Biochemist: The target is a DUF7832 domain-containing protein from Rhodopirellula islandica, possibly a single domain of it: MKYFDVSWCESEDEMDEQARLFGTILAWAANNQHLSADCVEDNPDVLERVRSRSMDSGMFFADIAYALCDGKICDHDFTDAAQEFMSHYIDKNLKQFADDFYGVRGQELPADDSWDAYDRLAAVFDQRFSDWQAHS

The starting design is an 87-residue minibinder: SKNKSLFLIMRWFARRILEYSEIDGEFFIKLAKENFWGAIEEYFDPDNEEILEIKEKYLEILTSSLSPEEKGEELLELMEEFEEIIN

Modelled complex:
Amino acid sequence: MKYFDVSWCESEDEMDEQARLFGTILAWAANNQHLSADCVEDNPDVLERVRSRSMDSGMFFADIAYALCDGKICDHDFTDAAQEFMSHYIDKNLKQFADDFYGVRGQELPADDSWDAYDRLAAVFDQRFSDWQAHS
Amino acid sequence: SKNKSLFLIMRWFARRILEYSEIDGEFFIKLAKENFWGAIEEYFDPDNEEILEIKEKYLEILTSSLSPEEKGEELLELMEEFEEIIN
Repeated sequence: MKYFDVSWCESEDEMDEQARLFGTILAWAANNQHLSADCVEDNPDVLERVRSRSMDSGMFFADIAYALCDGKICDHDFTDAAQEFMSHYIDKNLKQFADDFYGVRGQELPADDSWDAYDRLAAVFDQRFSDWQAHS
Repeated sequence: SKNKSLFLIMRWFARRILEYSEIDGEFFIKLAKENFWGAIEEYFDPDNEEILEIKEKYLEILTSSLSPEEKGEELLELMEEFEEIIN
């Protein structure tokens, strides 16, 4: 199953915005050992940059989505355990996922793509994951 | 269309290579190379000779000995040519 594919976008602005949305949850997955073993083995440089925060800008989240997933995000990019959560949160409840993202970052331009904004988002994702584990 | 999706992806890499050329250009060049046969080929229409030539030039620039800045500049010029073909 695909959660995102860059070919679904109709403009570069849409590509960047969708990649920021999904790139943020991918960065969270990387930091919480939710990426599959194959994804981790195939992307050592990208994942080191996520871990070390060695890139300057919020465009980094868009870059993560393209670097890790070739512009696509699929079930097999996640561990078996994380796939159920991702199916729940970033597919079946995509509206909630998007509301969480824009609720922290805002919808105004220029977007707040800082690592500080990521930290606030990561706390929301932690809570969503904890809640899902408690009720599944 | 596949051609539009391919153009957007290829220009995205070109923009990143140039934008980050002083700090991180080699990283984005490596990513573009690693994704060339995967994602870029998946979106490509192989029946169009003009687009085949664009793909060949894109790879040639990426694998050349040019600096990251020079690669980014040449790739963006190539993307202008690609845009003319698909419009």

What does the site look like?

Structural biologist: It is largely helical and acidic. The binder's first helix lies along target S7, E12, M15 and D16, and its second runs past target D45, R49, A67, D70 and K72. Both reach the target helix carrying D63 and Y66. Structures and binding changes alike are computed, not measured, and reflect how a prediction model judges each variant's interface.

Biochemist: Each trial changes the parent sequence, meaning the best design so far. What comes of K4R+A39M?

Structural biologist: Predicted binding is about the same, so the parent sequence stays. In helix 1, R4 hydrogen-bonds to the backbone of target E10, which lysine only grazed. In helix 2, M39 gives up alanine's contact with target D70. The gain and loss may cancel.

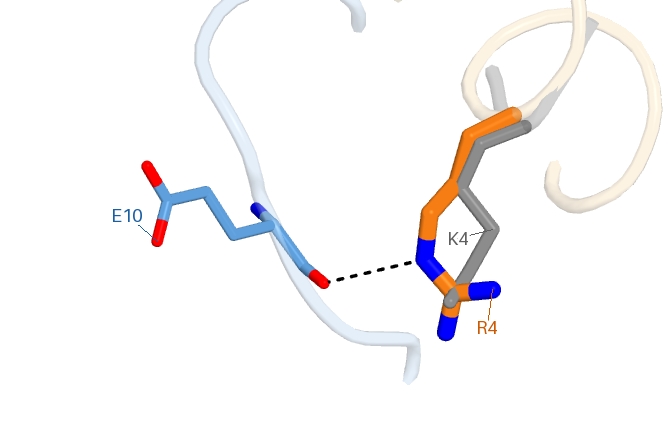
K4R near target E10, with the old side chain gray, the new one orange and target residues blue. The close-ups each come from a single predicted structure, whose polar contacts are dashed; only those that persist from model to model count as bonds in the text.

Biochemist: How does R15S+Y20S fare?

Structural biologist: It underperforms in silico and is dropped. In the parent sequence, R15 forms salt bridges with target E12 and D16, and Y20 hydrogen-bonds to target S57. The variant cannot be placed reliably, though removing a positive charge beside those acids is a plausible cost.

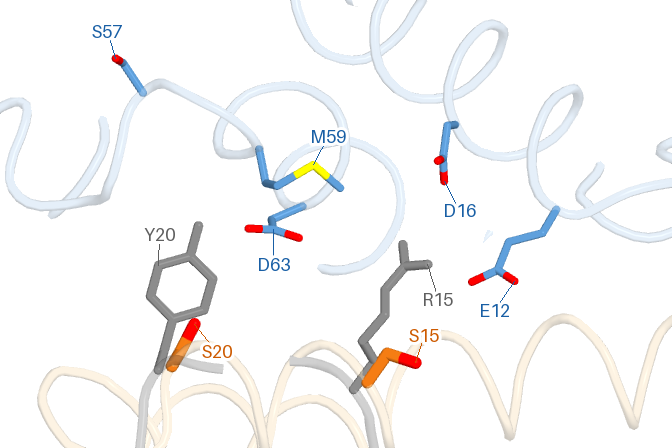
R15S+Y20S with target E12, D16 and S57.

Biochemist: What about W12R+E34K?

Structural biologist: That pair is computed to be favorable and becomes the parent sequence. Binder W12 hydrogen-bonded to target D16 and rested against D63 and Y66; arginine keeps the Y66 contact and forms salt bridges with both acids. Binder E34 had no stable partner, whereas K34 pairs with target D70 and hydrogen-bonds to N43 and the A67 backbone. Both changes bring positive charge to an acidic surface, so either could contribute.

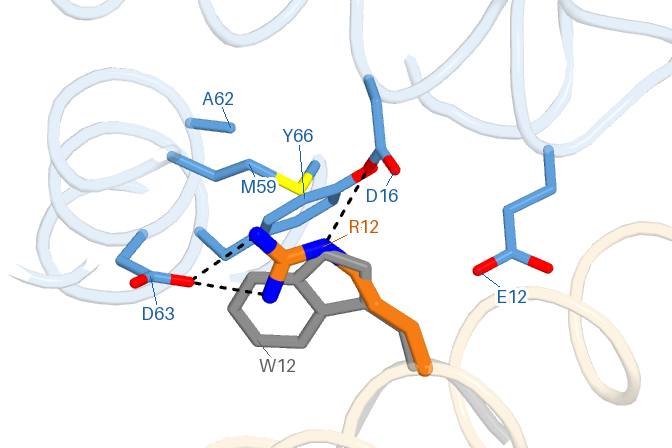
W12R among target D16, D63 and Y66.

Biochemist: And Y20F+F27Y+K34H?

Structural biologist: Predicted binding is far weaker, with no dependable placement, and the changes are discarded. Histidine is shorter than lysine and mostly neutral, so it probably cannot replace K34 against target D70. But the trial also removes a hydroxyl near target S57 and adds one where F27 meets target D45, V46 and R49.

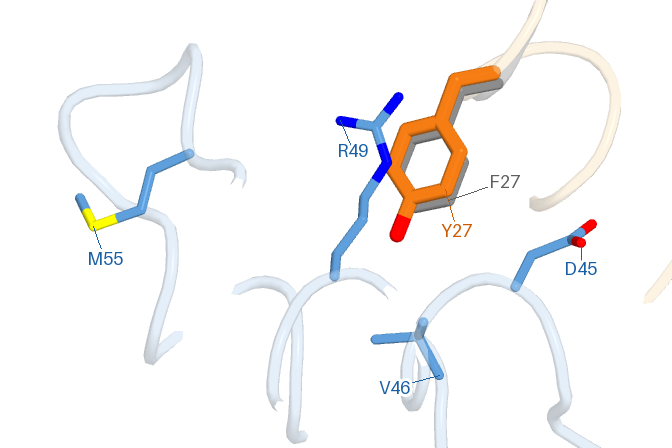
F27Y beside target D45, V46, R49 and M55.

Biochemist: What happens with F27W+I29V?

Structural biologist: This variant outperforms the parent sequence in silico and replaces it. W27, in helix 2, retains phenylalanine's contacts with target V46 and R49, extends to D63 and A67, and hydrogen-bonds to D45. A broader ring with an NH donor seems suited to this partly polar patch. Binder position 29 has no lasting target contact before or after, though its effect isn't separated out.

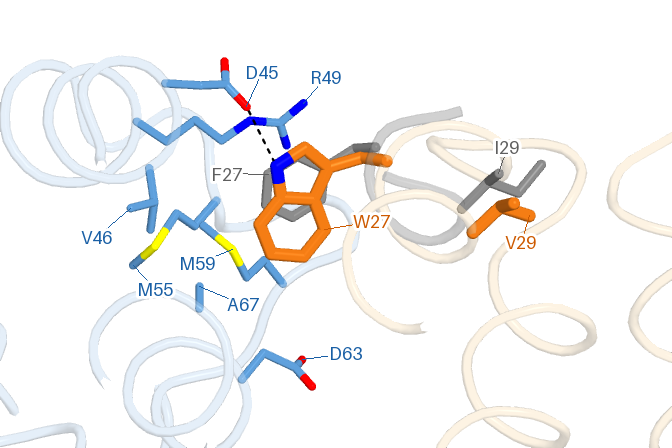
F27W+I29V, with target D45, R49, D63 and A67.

Biochemist: How does R16Y+G38S compare?

Structural biologist: It is computed to be unfavorable and isn't kept. Binder position 16 trades its salt bridge with target D63 for a hydrogen bond to target D16 and packing against M59 and Y66. S38 settles against target D70, which glycine only brushed. Meanwhile, binder R12 loses its bridge to target D63, and W27 its hydrogen bond to target D45; those losses may outweigh the added packing.

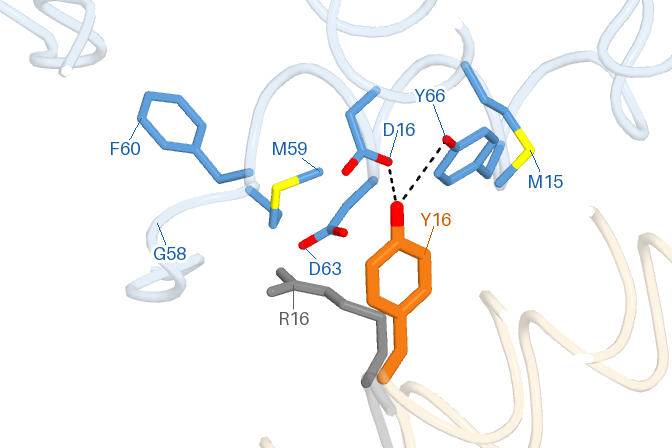
R16Y amid target D16, M59, D63 and Y66.

Biochemist: What does S5T+I9N do?

Structural biologist: Predicted binding weakens, so the parent sequence stands. T5 still touches target S7 but lacks serine's hydrogen bond to its backbone. Binder I9 lay against target V6 and M15, while N9 reaches only M15, perhaps because an amide suits those greasy neighbors poorly. Binder Y43 also loses its hydrogen bond to target D5.

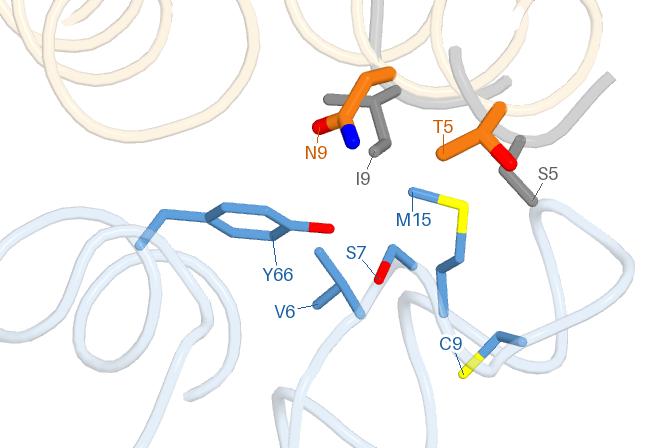
S5T+I9N near target V6, S7 and M15.

Biochemist: And R12I+D24Q?

Structural biologist: The pair underperforms in silico and is set aside. I12 contacts target E12, M15 and Y66 but cannot reproduce arginine's salt bridges to target D16 and D63. In the binder's loop, Q24 hydrogen-bonds to target R49 and D56, replacing aspartate's salt bridge to R49. Each change removes a complementary charge, which may explain the result.

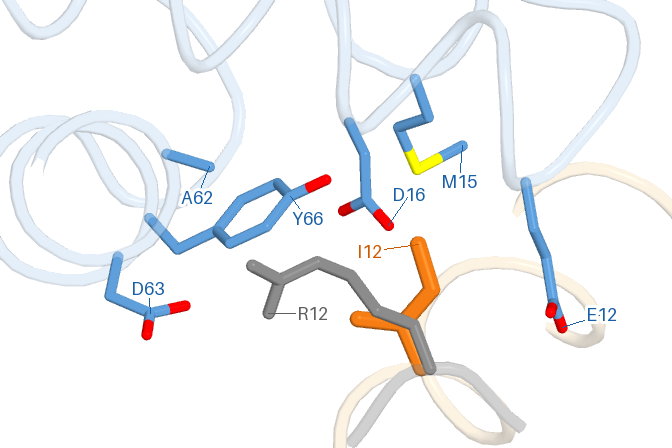
R12I with target E12, M15, D16, D63 and Y66.

Biochemist: Where does F13A+Y20N land?

Structural biologist: It is computed to be strongly unfavorable, and neither change is retained. Binder F13 leaned on target Y66, while Y20 only skimmed target S57 and G58. Losing aromatic bulk from helix 1 could matter, but there is no trustworthy arrangement to show how.

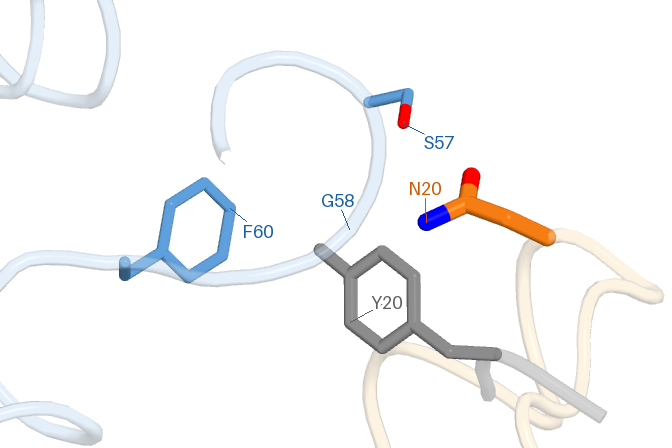
Y20N laid onto the earlier design's pose, near target S57, G58 and F60.

Biochemist: What about combining I9N+R16Y+G38S?

Structural biologist: Predicted binding is much weaker, and the parent sequence holds. The variant's position on the target is uncertain. R16Y+G38S alone had a milder setback, suggesting that replacing I9, the partner of target V6 and M15, adds a cost of its own.

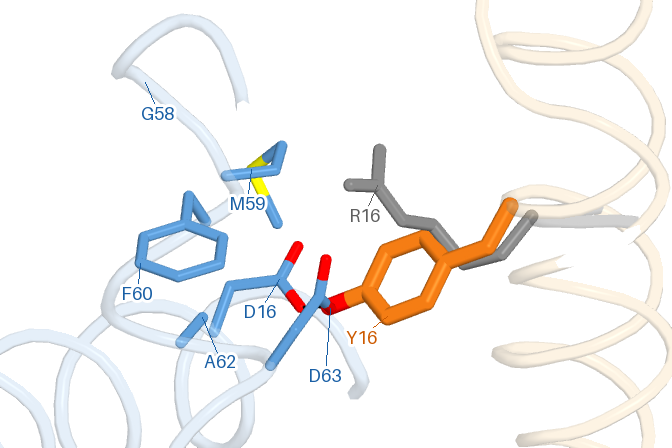
R16Y near target D16, M59 and D63.

Biochemist: How about K34Q+G38P?

Structural biologist: It underperforms badly in silico and is dropped. Q34 loses lysine's links to target D70 and the A67 backbone, and P38 finds no stable partner where glycine grazed target D70 and K72. Binder L31 and N35 also let go of target Y66. Proline may distort helix 2, compounding the lost charge.

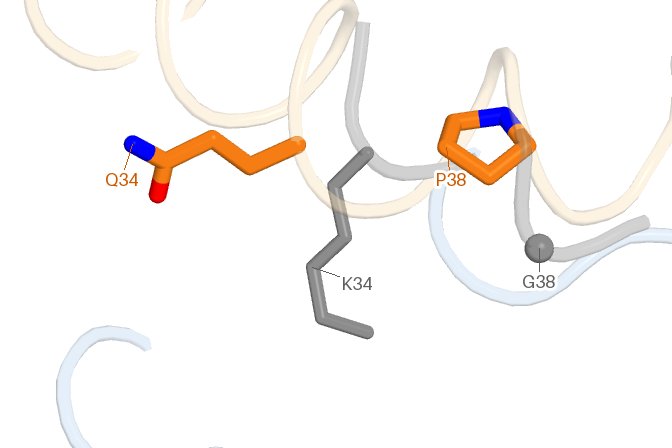
K34Q+G38P, with the old binder laid onto the new pose.

Biochemist: What is the result for R15Y+F28L?

Structural biologist: The pair is computed to be highly unfavorable and isn't adopted. Y15 touches target E12 without arginine's salt bridge, and L28 scarcely reaches target D63, where phenylalanine sat. Lost charge pairing and looser packing are both possible causes; a new bridge from binder K30 to target D45 apparently doesn't compensate.

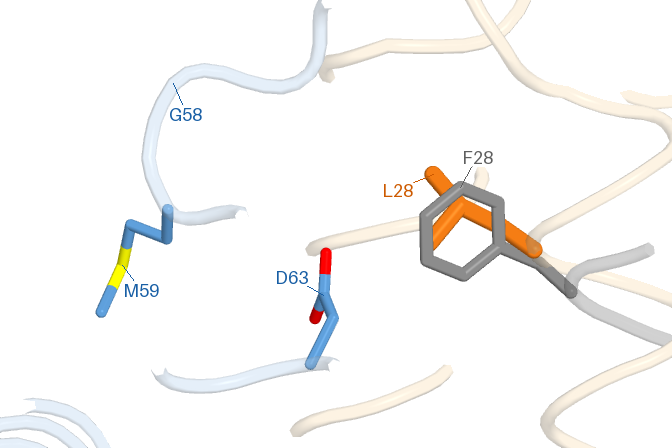
F28L beside target G58, M59 and D63.

Biochemist: And R15W+L31A+A39F?

Structural biologist: Predicted binding is far weaker, leaving the parent sequence in place. The changes remove R15's charge beside target E12, shrink L31 against target Y66 and A67, and add bulk where A39 meets target K72. Any could hurt, and the modelled complex is too uncertain to distinguish them.

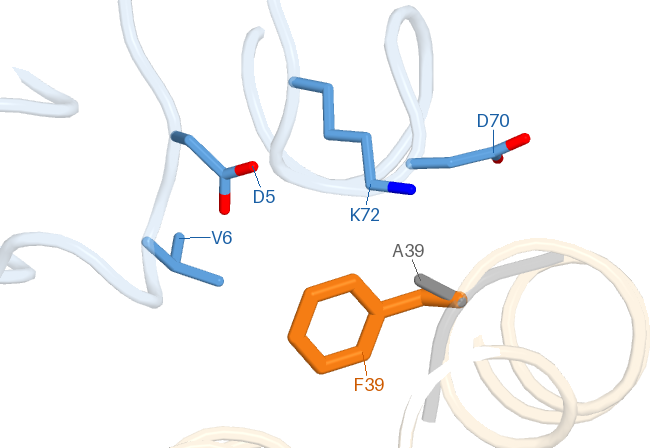
A39F with target D5, V6, D70 and K72.

Biochemist: What does Y20R+E42R give?

Structural biologist: It underperforms by a wide margin in silico and is discarded. Binder Y20 had only glancing contacts, but E42 formed a salt bridge with target K72. No reliable new contacts are available, so repulsion between binder R42 and that lysine is only an inference. Even an acidic target has positive spots to match.

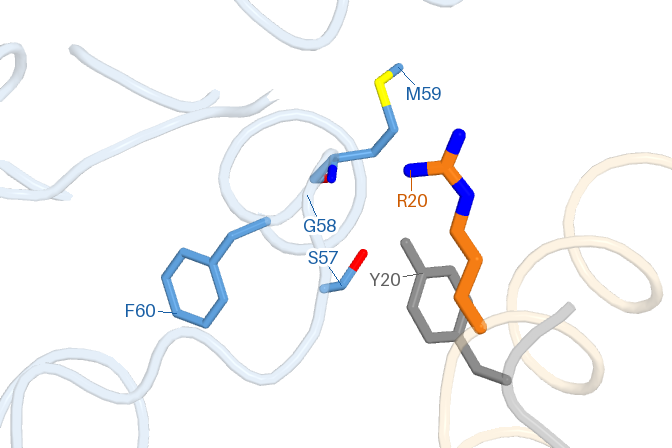
Y20R near target S57, G58, M59 and F60.

Biochemist: How does D24Y+K34R+Y43V do?

Structural biologist: It is computed to be very unfavorable, with no convincing placement, and isn't kept. R34 preserves the charge that faced target D70, but Y24 cannot form aspartate's salt bridge to target R49. V43 lacks both the hydroxyl that bonded to target D5 and the ring that met S7 and K72. Their separate costs are unknown.

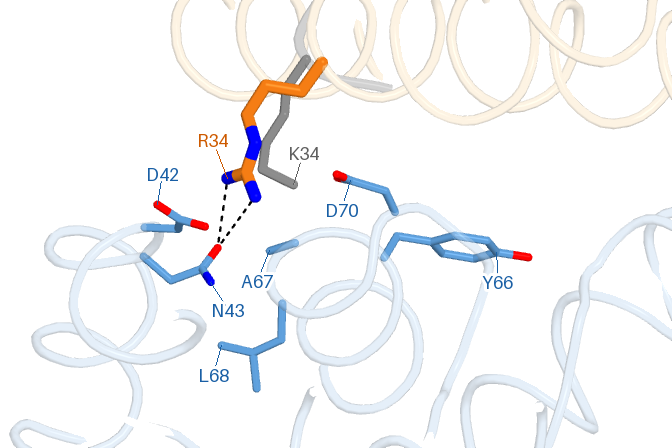
K34R among target N43, A67 and D70.

Biochemist: What about S5T+R16Y+F28Y?

Structural biologist: Predicted binding is stronger, and all three enter the parent sequence. Y28 keeps phenylalanine's packing against target D63 and adds a hydrogen bond to it. Y16 hydrogen-bonds there too and rests on target Y66, while the salt bridges from binder positions 12 and 16 to that aspartate disappear. T5 stays against target S7 without serine's backbone bond.

S5T and R16Y each appeared in variants that underperformed, so context seems to matter. The tyrosines may cooperate around target D63, but F28Y isn't tested alone.

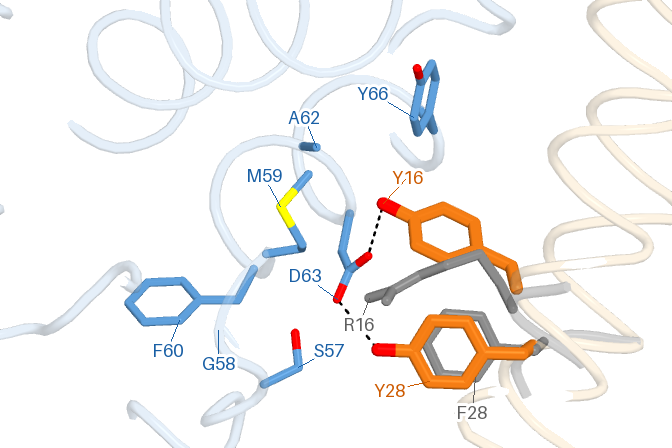
R16Y+F28Y with target M59, D63 and Y66.

Biochemist: What comes of K4Y+I9F+Y20Q?

Structural biologist: It underperforms sharply in silico and is dropped. Binder position 4 still only grazes target E10, F9 extends from target V6 to M15 and Y66, and Q20 loosens tyrosine's contact with target S57. Elsewhere, binder W27 loses its hydrogen bond to target D45. The larger F9 might shift the binder, but the contacts don't clearly explain so large a drop.

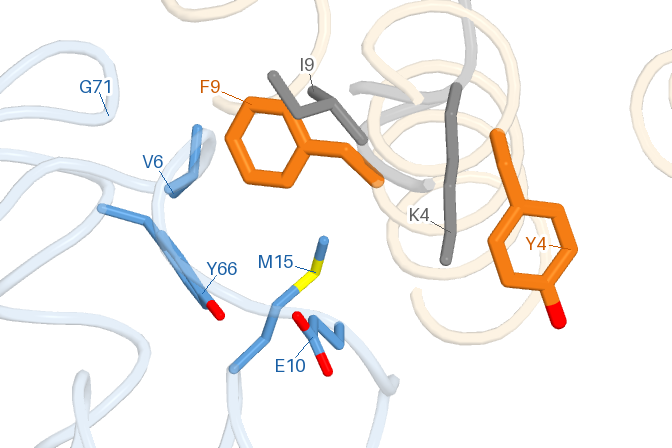
K4Y+I9F near target V6, E10, M15 and Y66.

Biochemist: And Y16R+W27F, restoring two starting residues?

Structural biologist: Predicted binding is much weaker, so Y16 and W27 stay. Binder R16 and R12 regain salt bridges to target D63, but F27 loses tryptophan's hydrogen bond to target D45 and its reach to D63 and A67. This supports keeping the tyrosine and tryptophan together, without showing which matters more.

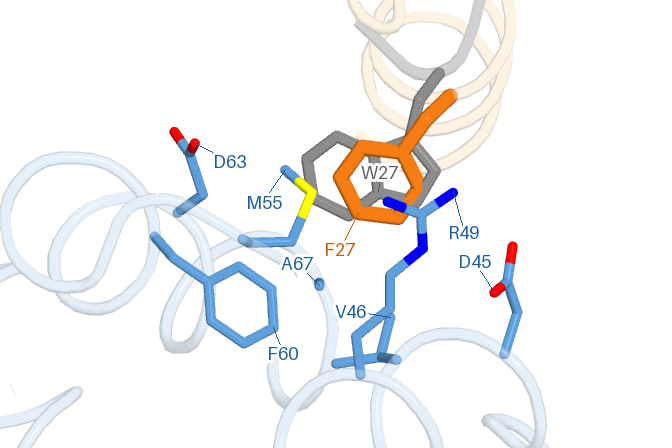
W27F amid target D45, R49, M55, D63 and A67.

Biochemist: How does Y20N+G38S+T63D fare?

Structural biologist: It outperforms in silico and becomes the parent sequence. Where glycine had no stable contact, S38 sits against target D70 and hydrogen-bonds to its backbone, and binder K34 regains its salt bridge to D70. N20 only brushes target S57, where tyrosine packed. The binder's own position 63, in helix 3, has no lasting target contact either way. A better fit around target D70 is plausible, but no change is isolated, and both Y20N and G38S also occur in unfavorable combinations.

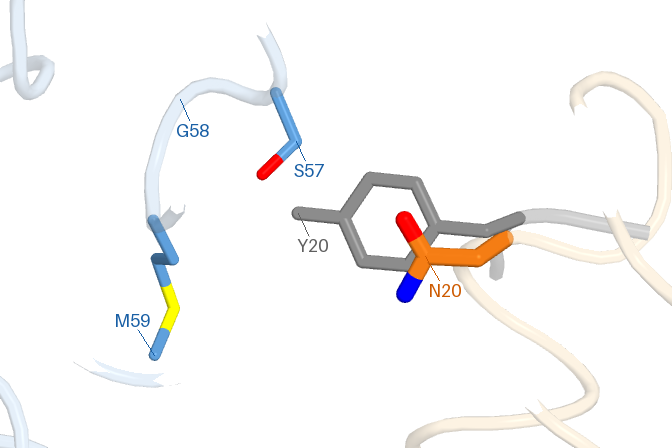
Y20N beside target S57, G58 and M59.

Biochemist: Which design is best overall?

Structural biologist: That one, with predicted binding far stronger than the start and a confidently modelled interface. It carries S5T+W12R+R16Y+Y20N+F27W+F28Y+I29V+E34K+G38S+T63D: SKNKTLFLIMRRFARYILENSEIDGEWYVKLAKKNFWSAIEEYFDPDNEEILEIKEKYLEILDSSLSPEEKGEELLELMEEFEEIIN

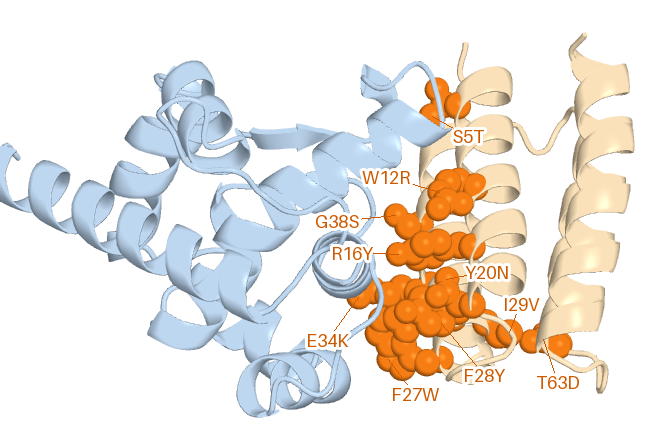
The final complex, with the target pale blue, the binder pale orange and side chains that differ from the start as orange spheres.

Biochemist: So what does this target want from a binder?

Structural biologist: The predictions favor charges matched locally. That means binder R11, R12 and R15 facing target E12 and D16, and binder K34 facing target D70, but acidic binder D24 and E42 opposite target R49 and K72.

They also favor aromatic side chains that can donate hydrogen bonds to acids: binder W27 at target D45, binder Y16 and Y28 together at target D63, and binder Y43 at target D5. Hydrophobic binder L8, I9, F13 and L31 cover target M15, V6, Y66 and A67, while a small, polar S38 fits against the target's D70 loop.

Because the changes come in groups, these individual preferences are inferences. Still, the predictions argue against neutralizing or reversing the paired charges at binder positions 12, 15, 24, 34 and 42, making position 9 polar, shrinking the side chains at 13, 27, 28, 31 or 43, and putting proline into helix 2.